User: The target is a WXG100 family type VII secretion target from Streptomyces.

Target sequence: MESELPDHMEELVDLQWAYDAAHDIVKRLQEELAGVEQWTDEQQVAWRDAWEDWREVGEPLEDMLEHYAETLGLDVDELRAQVEREAGHDPQPAGT

Starting antibody Fv, numbered sequentially along each chain: VH: EVQLQQSGAELVKAGASVKLSCPASGLSITFQYMHWVKQRPEQGLEWIGRIYPKRGTTKFDPKFQGKATITADTSSNTAYLQLSSLTSEDTAVYYCARSKRRALAYWGQGTTLTVSS VL: DIQMTQSSSSFSVSLGDRVTITCKATEDLTFGLAWYQQKPGSAPRLLISGATKLQTGVPSRFSGSGSGKDYTLSITSLQTEDVATYYCQQYYSRLRTFGGGTKLEIK

Predicted starting complex, target first:
Amino acid sequence: MESELPDHMEELVDLQWAYDAAHDIVKRLQEELAGVEQWTDEQQVAWRDAWEDWREVGEPLEDMLEHYAETLGLDVDELRAQVEREAGHDPQPAGT
Amino acid sequence: EVQLQQSGAELVKAGASVKLSCPASGLSITFQYMHWVKQRPEQGLEWIGRIYPKRGTTKFDPKFQGKATITADTSSNTAYLQLSSLTSEDTAVYYCARSKRRALAYWGQGTTLTVSS
Amino acid sequence: DIQMTQSSSSFSVSLGDRVTITCKATEDLTFGLAWYQQKPGSAPRLLISGATKLQTGVPSRFSGSGSGKDYTLSITSLQTEDVATYYCQQYYSRLRTFGGGTKLEIK
């Protein structure tokens, strides 16, 4: 009953949640490193890993948005907006 | 329902290569990370690597670099693990798994590989 | 590389016990921690992701907690079907690393 989304929407919303979480990690790390003149090796690795993790979620999300927009005859920008809305998009609700 | 139905047990001689398969049903693997995990009887779980099938991009634990090759065929909805230059240390159960939000949410039943001399 | 340590390889437990299994990482995982259950002859089963998020179909007697480098899996009122080996796994970095496992045995 609670899951009344089409299967493609459920998959896209799951990816959107993972994208938002990875993006928030990048943003927090960027804030923590702001003003650090010389990064440690650990900080450089953490930054690279966070950015790569974010990109690696973003690529499947974009690929899947394009795929479903094409196969379902939808505007990709409208589909993206719908997915973001279903994911509760106002970025990073507190306590998630 | 997502199912990962792995190929059957393999008995292979040392020095040879083997290719294990992981056909999926219930969803397309094209946009999903597919992972391989090794388990020897006296040892725990070891992550081998993963593939993103749409782009064919892989990552491996350094321990398996040069030993393992991971591929996928999106037309057959199947992920593969190839192991080369087999030794007794490769005797194990090999699992394929699909991640969801980066955790390994779906697992195949495992394929037992026995490497004989 | 992030290393994961489960300090106890096995516990002797009684039905109905509260059991706590610990997992320590060499780096702060920032919620990138999962717990798996594996019964003999079966594939692992994801119990908890994001350190605390219980997966669908997992009994509520299971819970995850912790932050930073230190995480726990708790089982309240242990049942016979909970006799298994439990693994933690980090997925914060681009690699995946499992802990060594903790086996629960009755008695």
């Amino acid at each position: 009953m609670e899951s009344e989304l089409p299967d493609h929407m459920e998959e896209l919303v799951d990816l959107q949640w993972a994208y938002d979480a990875a993006h928030d990690i990048v943003k927090r790390l960027q804030e923590e490193l702001a003003g650090v003149e010389q990064w440690t090796d650990e900080q450089q690795v953490a930054w690279r890993d966070a950015w790569e993790d974010w990109r690696e979620v973003g690529e499947p999300l974009e690929d899947m948005l394009e795929h479903y927009a094409e196969t379902l005859g939808l505007d990709v920008d409208e589909l993206r907006a719908q997915v973001e809305r279903e994911a509760g998009h106002d970025p990073q609700p507190a306590g998630t | 329902e997502v199912q990962l139905q792995q190929s059957g047990a393999e008995l292979v001689k040392a020095g040879a290569s083997v290719k294990l398969s992981c056909p999926a049903s219930g969803l397309s693997i094209t946009f999903q990370y597919m992972h391989w995990v090794k388990q020897r009887p006296e040892q725990g779980l070891e992550w081998i690597g993963r593939i993103y099938p749409k782009r064919g991009t892989t990552k491996f634990d350094p321990k398996f670099q040069g030993k393992a090759t991971i591929t996928a065929d999106t037309s057959s909805n199947t992920a593969y693990l190839q192991l080369s230059s087999l030794t007794s240390e490769d005797t194990a159960v090999y699992y394929c798994a699909r991640s969801k939000r980066r955790a390994l949410a779906y697992w195949g039943q495992g394929t037992t590989l026995t490497v004989s001399s | 590389d992030i290393q994961m340590t489960q300090s106890s390889s096995s516990f002797s437990v009684s039905l109905g016990d509260r059991v706590t299994i610990t997992c320590k990482a060499t780096e702060d995982l920032t919620f990138g921690l999962a717990w798996y259950q594996q019964k003999p002859g079966s594939a692992p089963r994801l119990l908890i992701s994001g350190a605390t998020k219980l997966q669908t179909g997992v009994p509520s007697r299971f819970s995850g907690s912790g932050s930073g480098k230190d995480y726990t899996l708790s089982i309240t009122s242990l049942q016979t079907e909970d006799v298994a080996t439990y693994y933690c796994q980090q997925y914060y970095s681009r690699l995946r690393t499992f802990g060594g496992g903790t086996k629960l045995e009755i008695k």

Every structure and outcome here is a computed prediction, with no lab measurement behind it.

The first mutant is heavy-chain F31Y + R102Y. Phe31 rests against target Asp63, Met64 and His67, while Arg102 grazes target Val57. Is complex formation favoured or disfavoured?

Expert: Neither; predicted formation is essentially unaffected, so the starting design stays. Tyr31 keeps the same partners, and Tyr102 lies against target Ala18 and Val57, with no apparent net benefit.

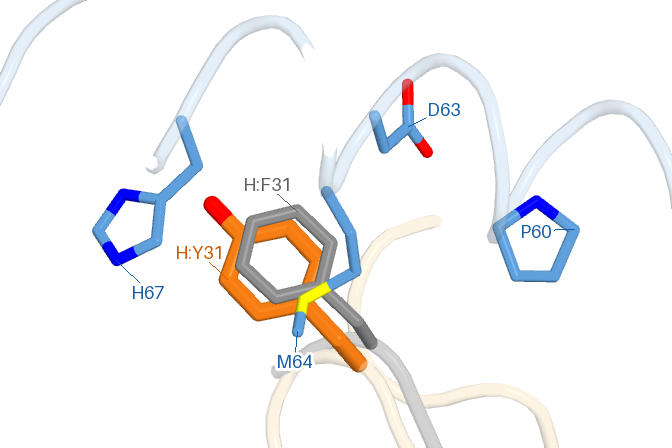
Heavy-chain F31Y is shown with the old side chain gray, the new one orange, and target Pro60, Asp63, Met64 and His67 blue. Dashes in these pictures mark polar contacts in a single prediction; some don't hold up in repeat predictions, and the text doesn't count them.

User: Next is heavy-chain K54G + T57V + light-chain T30Y. Lys54 brushes target Asp63, Thr57 has no stable contact, and Thr30 just reaches target Arg28. Does binding improve on the best design so far?

Expert: No, predicted binding declines. The mutant cannot be placed reliably on the target, so contacts cannot show which mutation is responsible.

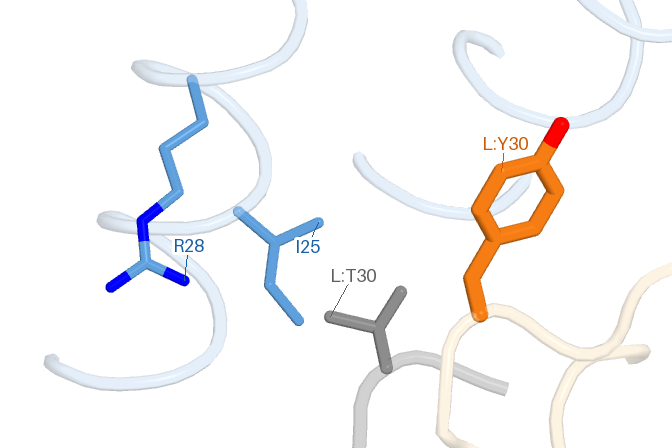
Light-chain T30Y is shown with target Ile25 and Arg28.

User: In heavy-chain F31L + light-chain F31Q, the heavy-chain ring being replaced meets target Asp63, Met64 and His67, while the light-chain ring has no lasting partner. Is binding unchanged?

Expert: No, predicted binding goes up, and this becomes the best design so far. Leu31 keeps target Met64 and His67 but loses Asp63, and Gln31 makes no stable contact. Leucine plausibly suits the nonpolar methionine, but the contacts do not explain the gain.

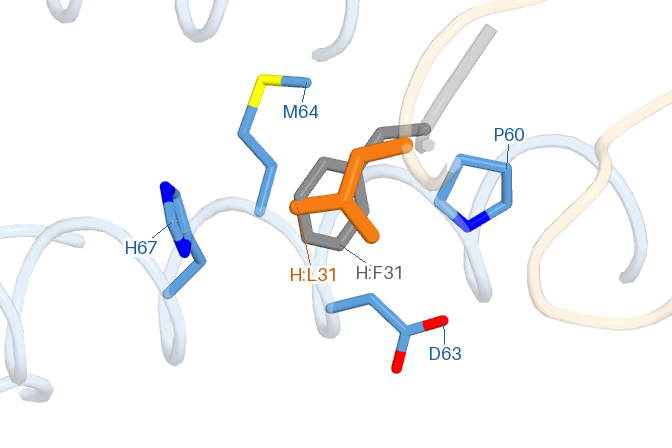
Heavy-chain F31L is shown with target Pro60, Asp63, Met64 and His67.

User: Now take heavy-chain L31F + light-chain T30Y + G32S + K53S. Leu31 touches target Met64 and His67, and none of these light-chain residues holds a contact. Is complex formation favoured or disfavoured?

Expert: Strongly favoured in the prediction, and all four mutations carry forward. Heavy-chain Phe31 regains target Asp63. Light-chain Tyr30 lies against target Ile25, Arg28 and Leu29 and hydrogen-bonds to Glu32. Light-chain Ser32 grazes target Ile25, and Ser53 has no partner.

The antibody also shifts. Heavy-chain Lys100 and Arg102 gain salt bridges to target Asp14 and Asp53, while heavy-chain Lys59 and Arg101 lose theirs to target Glu56 and Glu10. Tyr30 may supply a new anchor, but it also appears in the earlier mutant that declines, so its company seems to matter.

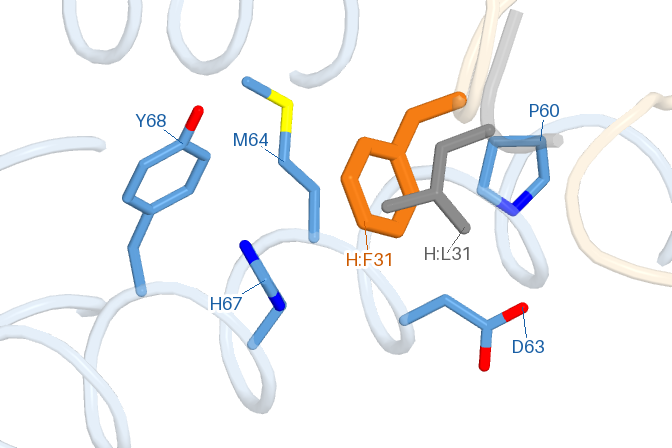
Heavy-chain L31F is shown with target Pro60, Asp63, Met64, His67 and Tyr68.

User: What about heavy-chain Q32K + M34I + light-chain Y30V? Gln32 skims target Glu11 and Leu15, Met34 has no stable contact, and Tyr30 engages target Ile25, Arg28, Leu29 and Glu32. Does binding improve?

Expert: No, predicted binding declines sharply. Lys32 gains a salt bridge to target Glu11, but heavy-chain Arg98 loses its own. Val30 reaches only target Arg28, probably because it is too short to span the patch and lacks a hydroxyl for Glu32.

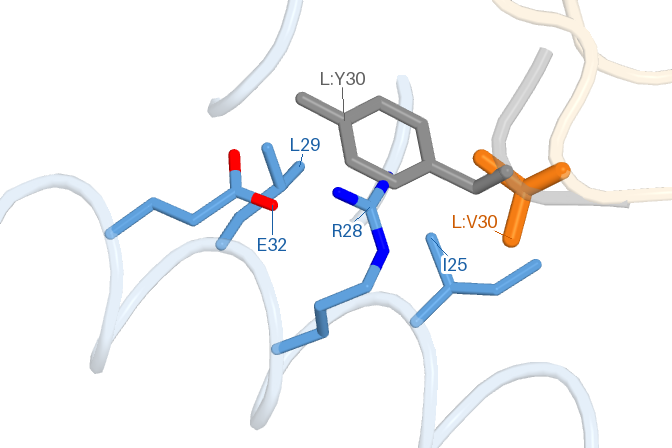
Light-chain Y30V is shown with target Ile25, Arg28, Leu29 and Glu32.

User: Consider heavy-chain Y52V + R98L + R102Q + light-chain Y30F. Tyr52 rests on target Glu59 and Pro60 and hydrogen-bonds to Asp63. Arg98 pairs with target Glu11, Arg102 meets target Ala18, Val57 and Asp53, and Tyr30 covers the patch around target Arg28. Is binding unchanged?

Expert: No, modelled binding goes down a long way, and the antibody shifts. Val52 keeps only target Pro60, Gln102 only target Ala18, and Phe30 only target Arg28, while Leu98 disengages. Removing positive charges and hydroxyls together probably suits this acidic surface poorly, despite new salt bridges elsewhere.

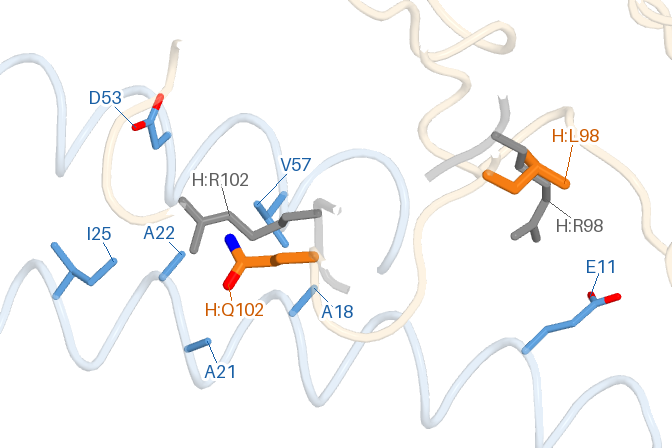
Heavy-chain R102Q + R98L is shown with target residues including Glu11, Ala18, Asp53 and Val57.

User: Heavy-chain R98M + light-chain Y92H replaces an arginine paired with target Glu11, and a tyrosine that sits against target Ile25, Asp49 and Ala50 while hydrogen-bonding to the Ala46 backbone. Is complex formation favoured or disfavoured?

Expert: Heavily disfavoured, by prediction. Met98 holds no contact, and His92 only brushes target Ile25 and Asp53. Methionine cannot form the salt bridge, and histidine has less reach than tyrosine; either loss could contribute.

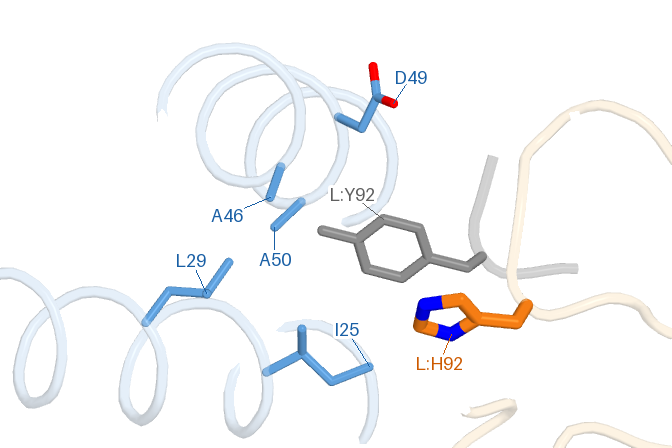
Light-chain Y92H is shown with target Ile25, Leu29, Ala46, Asp49 and Ala50.

User: Next comes heavy-chain F31V + light-chain R94D. Phe31 meets target Asp63, Met64 and His67, and Arg94 pairs with target Glu52 while leaning on Glu56. Does binding improve on the best design so far?

Expert: No, computed binding declines steeply. No dependable arrangement of the complex emerges, though an aspartate facing those target glutamates would plausibly be repelled.

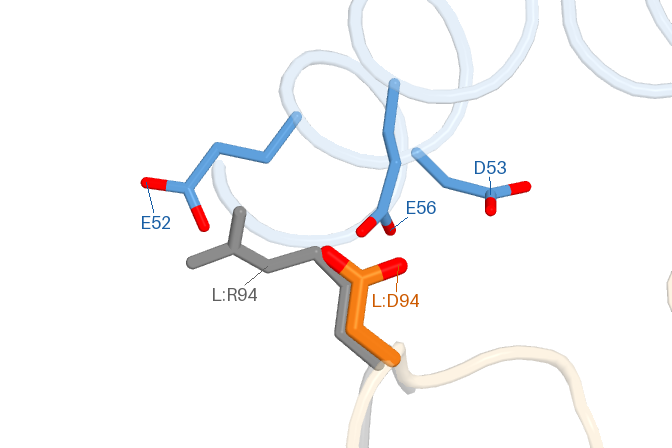
Light-chain R94D is shown with target Glu52, Asp53 and Glu56, with the mutant laid onto the earlier design's pose.

User: In heavy-chain F31L + light-chain Y30F + R94V, Phe31 starts on the patch around target Met64, Tyr30 on target Ile25, Arg28, Leu29 and Glu32, and Arg94 on target Glu52 and Glu56. Is binding unchanged?

Expert: No, predicted binding goes far down. Leu31 retains the ring's partners, but Phe30 only skims target Arg28 and Glu32, and Val94 touches target Asp53 with no charge to offer. Since heavy-chain leucine is tolerated earlier, the lost light-chain hydroxyl and charge are the likelier causes.

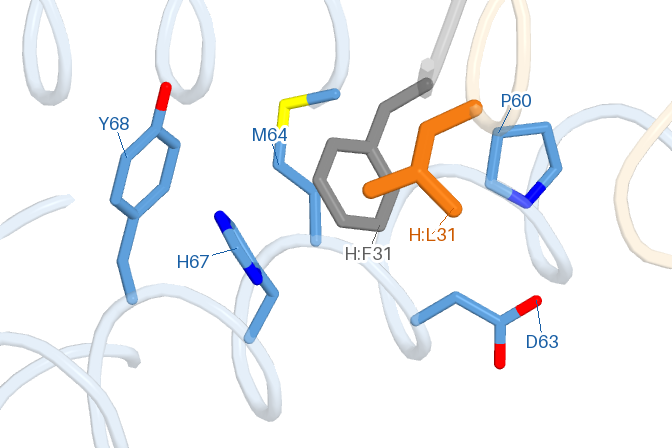
Heavy-chain F31L is shown with target Pro60, Asp63, Met64, His67 and Tyr68.

User: Take heavy-chain F31D + Y52R + R98N + light-chain Y30P. Phe31 lies by target Met64, Tyr52 on target Glu59, Pro60 and Asp63, Arg98 by target Glu11, and Tyr30 around target Arg28. Is complex formation favoured or disfavoured?

Expert: Disfavoured in the prediction, with the antibody sitting differently. Asp31 and Asn98 have no stable partners, Arg52 touches target Pro60, and Pro30 meets target Trp51. Losing rings from both chains may undo the earlier arrangement.

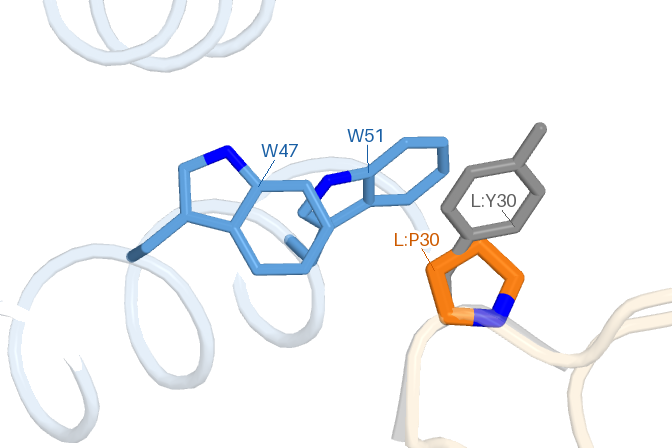
Light-chain Y30P is shown with target Trp47 and Trp51, with the old binder laid onto the new pose.

User: What of heavy-chain L27P + F31G + light-chain Y30K + Y92S? Leu27 grazes target Glu11, Phe31 covers the patch around target Met64, and both tyrosines touch target Ile25 and make hydrogen bonds nearby. Does binding improve?

Expert: No, expected binding declines greatly. The antibody takes another position, where none of the new residues holds a contact. The loss of so much aromatic surface is a plausible cause, though no mutation is isolated.

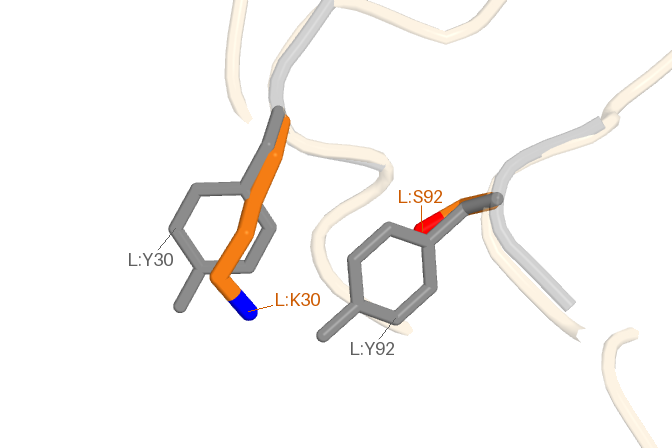
Light-chain Y92S + Y30K is shown with the old binder laid onto the new pose and no target residue close enough to draw.

User: Heavy-chain F31N + light-chain S93K + R94L changes the ring on target Asp63, Met64 and His67, a serine brushing target Asp49, and the arginine paired with target Glu52. Is binding unchanged?

Expert: No, predicted binding goes down markedly. The placement is too uncertain to read contacts from, but asparagine offers little nonpolar surface and leucine cannot replace a salt bridge, so both may contribute.

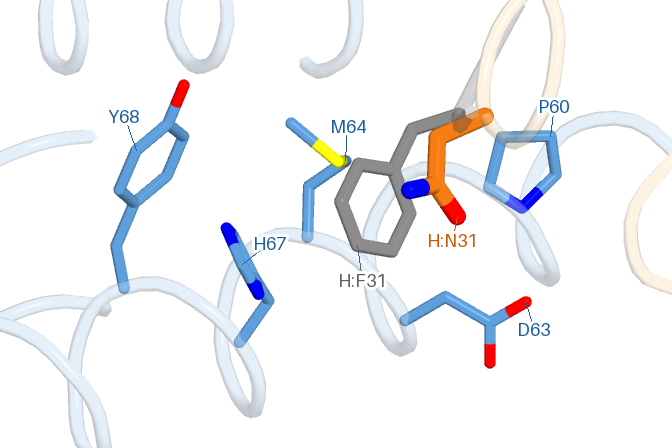
Heavy-chain F31N is shown with target Pro60, Asp63, Met64, His67 and Tyr68.

User: Now consider heavy-chain R55S + R101L + R102G + light-chain Y30F. Arg55 pairs with target Glu59 and Asp63, Arg101 with target Asp14, and Arg102 with target Asp53, while Tyr30 hydrogen-bonds to target Glu32. Is complex formation favoured or disfavoured?

Expert: Strongly disfavoured, as computed, and no trustworthy placement emerges. Each mutation removes a group that partners a target carboxylate, which suggests a loss of charge pairing and hydrogen bonding.

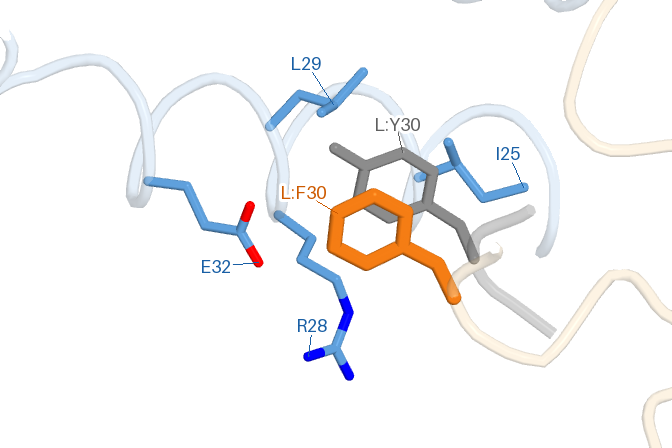
Light-chain Y30F is shown with target Ile25, Arg28, Leu29 and Glu32.

User: In heavy-chain T30I + F31N + T58A, neither threonine has a lasting contact, while Phe31 meets target Asp63, Met64 and His67. Does binding improve on the best design so far?

Expert: No, predicted binding declines severely, and the geometry of the complex is uncertain. F31N is the natural suspect because it alone replaces a contacting residue, although the other mutations could alter loop shape.

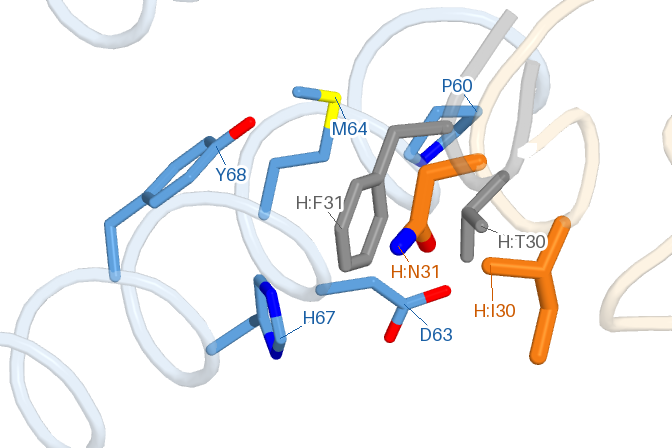
Heavy-chain F31N + T30I is shown with target Pro60, Asp63, Met64, His67 and Tyr68.

User: Next is heavy-chain K54Y + K100R + light-chain T52S. Lys54 just reaches target Asp63, Lys100 forms a salt bridge with target Asp14, and Thr52 has no stable partner. Is binding unchanged?

Expert: No, predicted binding goes up, and these mutations are kept. Tyr54 rests against target Asp63, Arg100 preserves the salt bridge, and Ser52 holds no contact. Heavy-chain Arg101 also settles against target Asp14. A closer fit around these aspartates may explain the gain, though no single mutation can be credited.

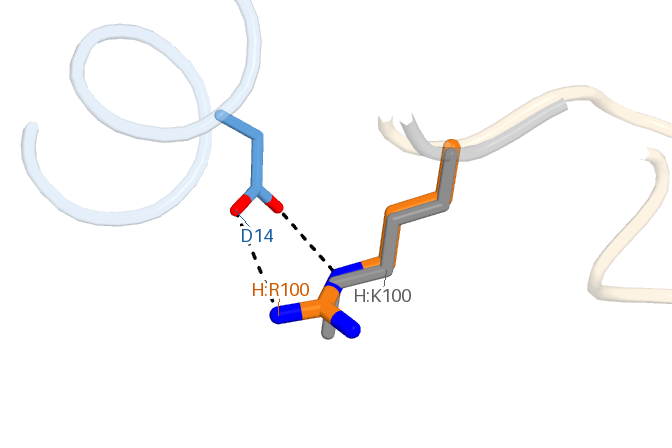
Heavy-chain K100R is shown with target Asp14.

User: Which design is best overall?

Expert: That last mutant, which is predicted to bind far better than the start and has a confidently modelled interface. It carries heavy-chain K54Y + K100R and light-chain T30Y + F31Q + G32S + T52S + K53S.

Its sequence is: VH: EVQLQQSGAELVKAGASVKLSCPASGLSITFQYMHWVKQRPEQGLEWIGRIYPYRGTTKFDPKFQGKATITADTSSNTAYLQLSSLTSEDTAVYYCARSRRRALAYWGQGTTLTVSS VL: DIQMTQSSSSFSVSLGDRVTITCKATEDLYQSLAWYQQKPGSAPRLLISGASSLQTGVPSRFSGSGSGKDYTLSITSLQTEDVATYYCQQYYSRLRTFGGGTKLEIK

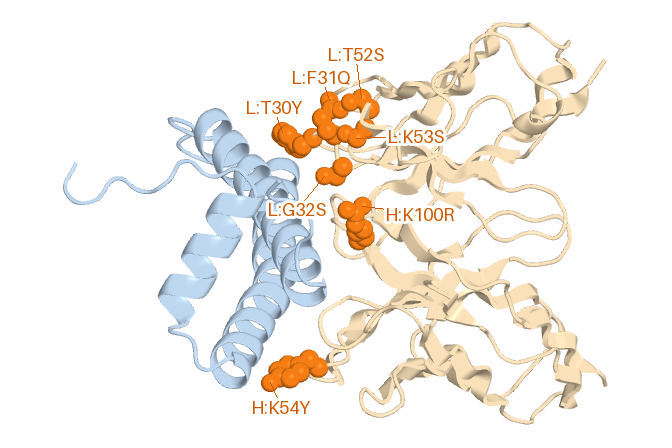
The whole final complex is shown with the target pale blue, the binder pale orange, and side chains that differ from the start as orange spheres.

User: What does this target want from a binder?

Expert: The predictions favour positive charges spread across its acidic helices. On the heavy chain, Arg98 pairs with target Glu11, Arg100 and Arg101 with target Asp14, Arg102 with target Asp53, Arg50 with target Glu56, and Arg55 with target Glu59 and Asp63. Light-chain Arg94 serves target Glu52 and Glu56, and light-chain Arg96 serves target Asp53.

They also favour tyrosines that combine ring contact with a hydrogen bond: light-chain Tyr30 and Tyr92 around target Ile25, and heavy-chain Tyr33 and Tyr52 around target Pro60. Heavy-chain Tyr54 adds a ring beside target Asp63. Heavy-chain position 31 appears to need a sizeable, largely nonpolar side chain against target Met64 and His67; phenylalanine is retained, while tyrosine and leucine are tolerated in some combinations.

Because the mutations come in groups, each preference is an inference. The predictions argue against small or strongly polar residues at heavy-chain 31, against replacing light-chain Tyr92 or Tyr30, the latter even with phenylalanine, and against making the interface arginines neutral or acidic.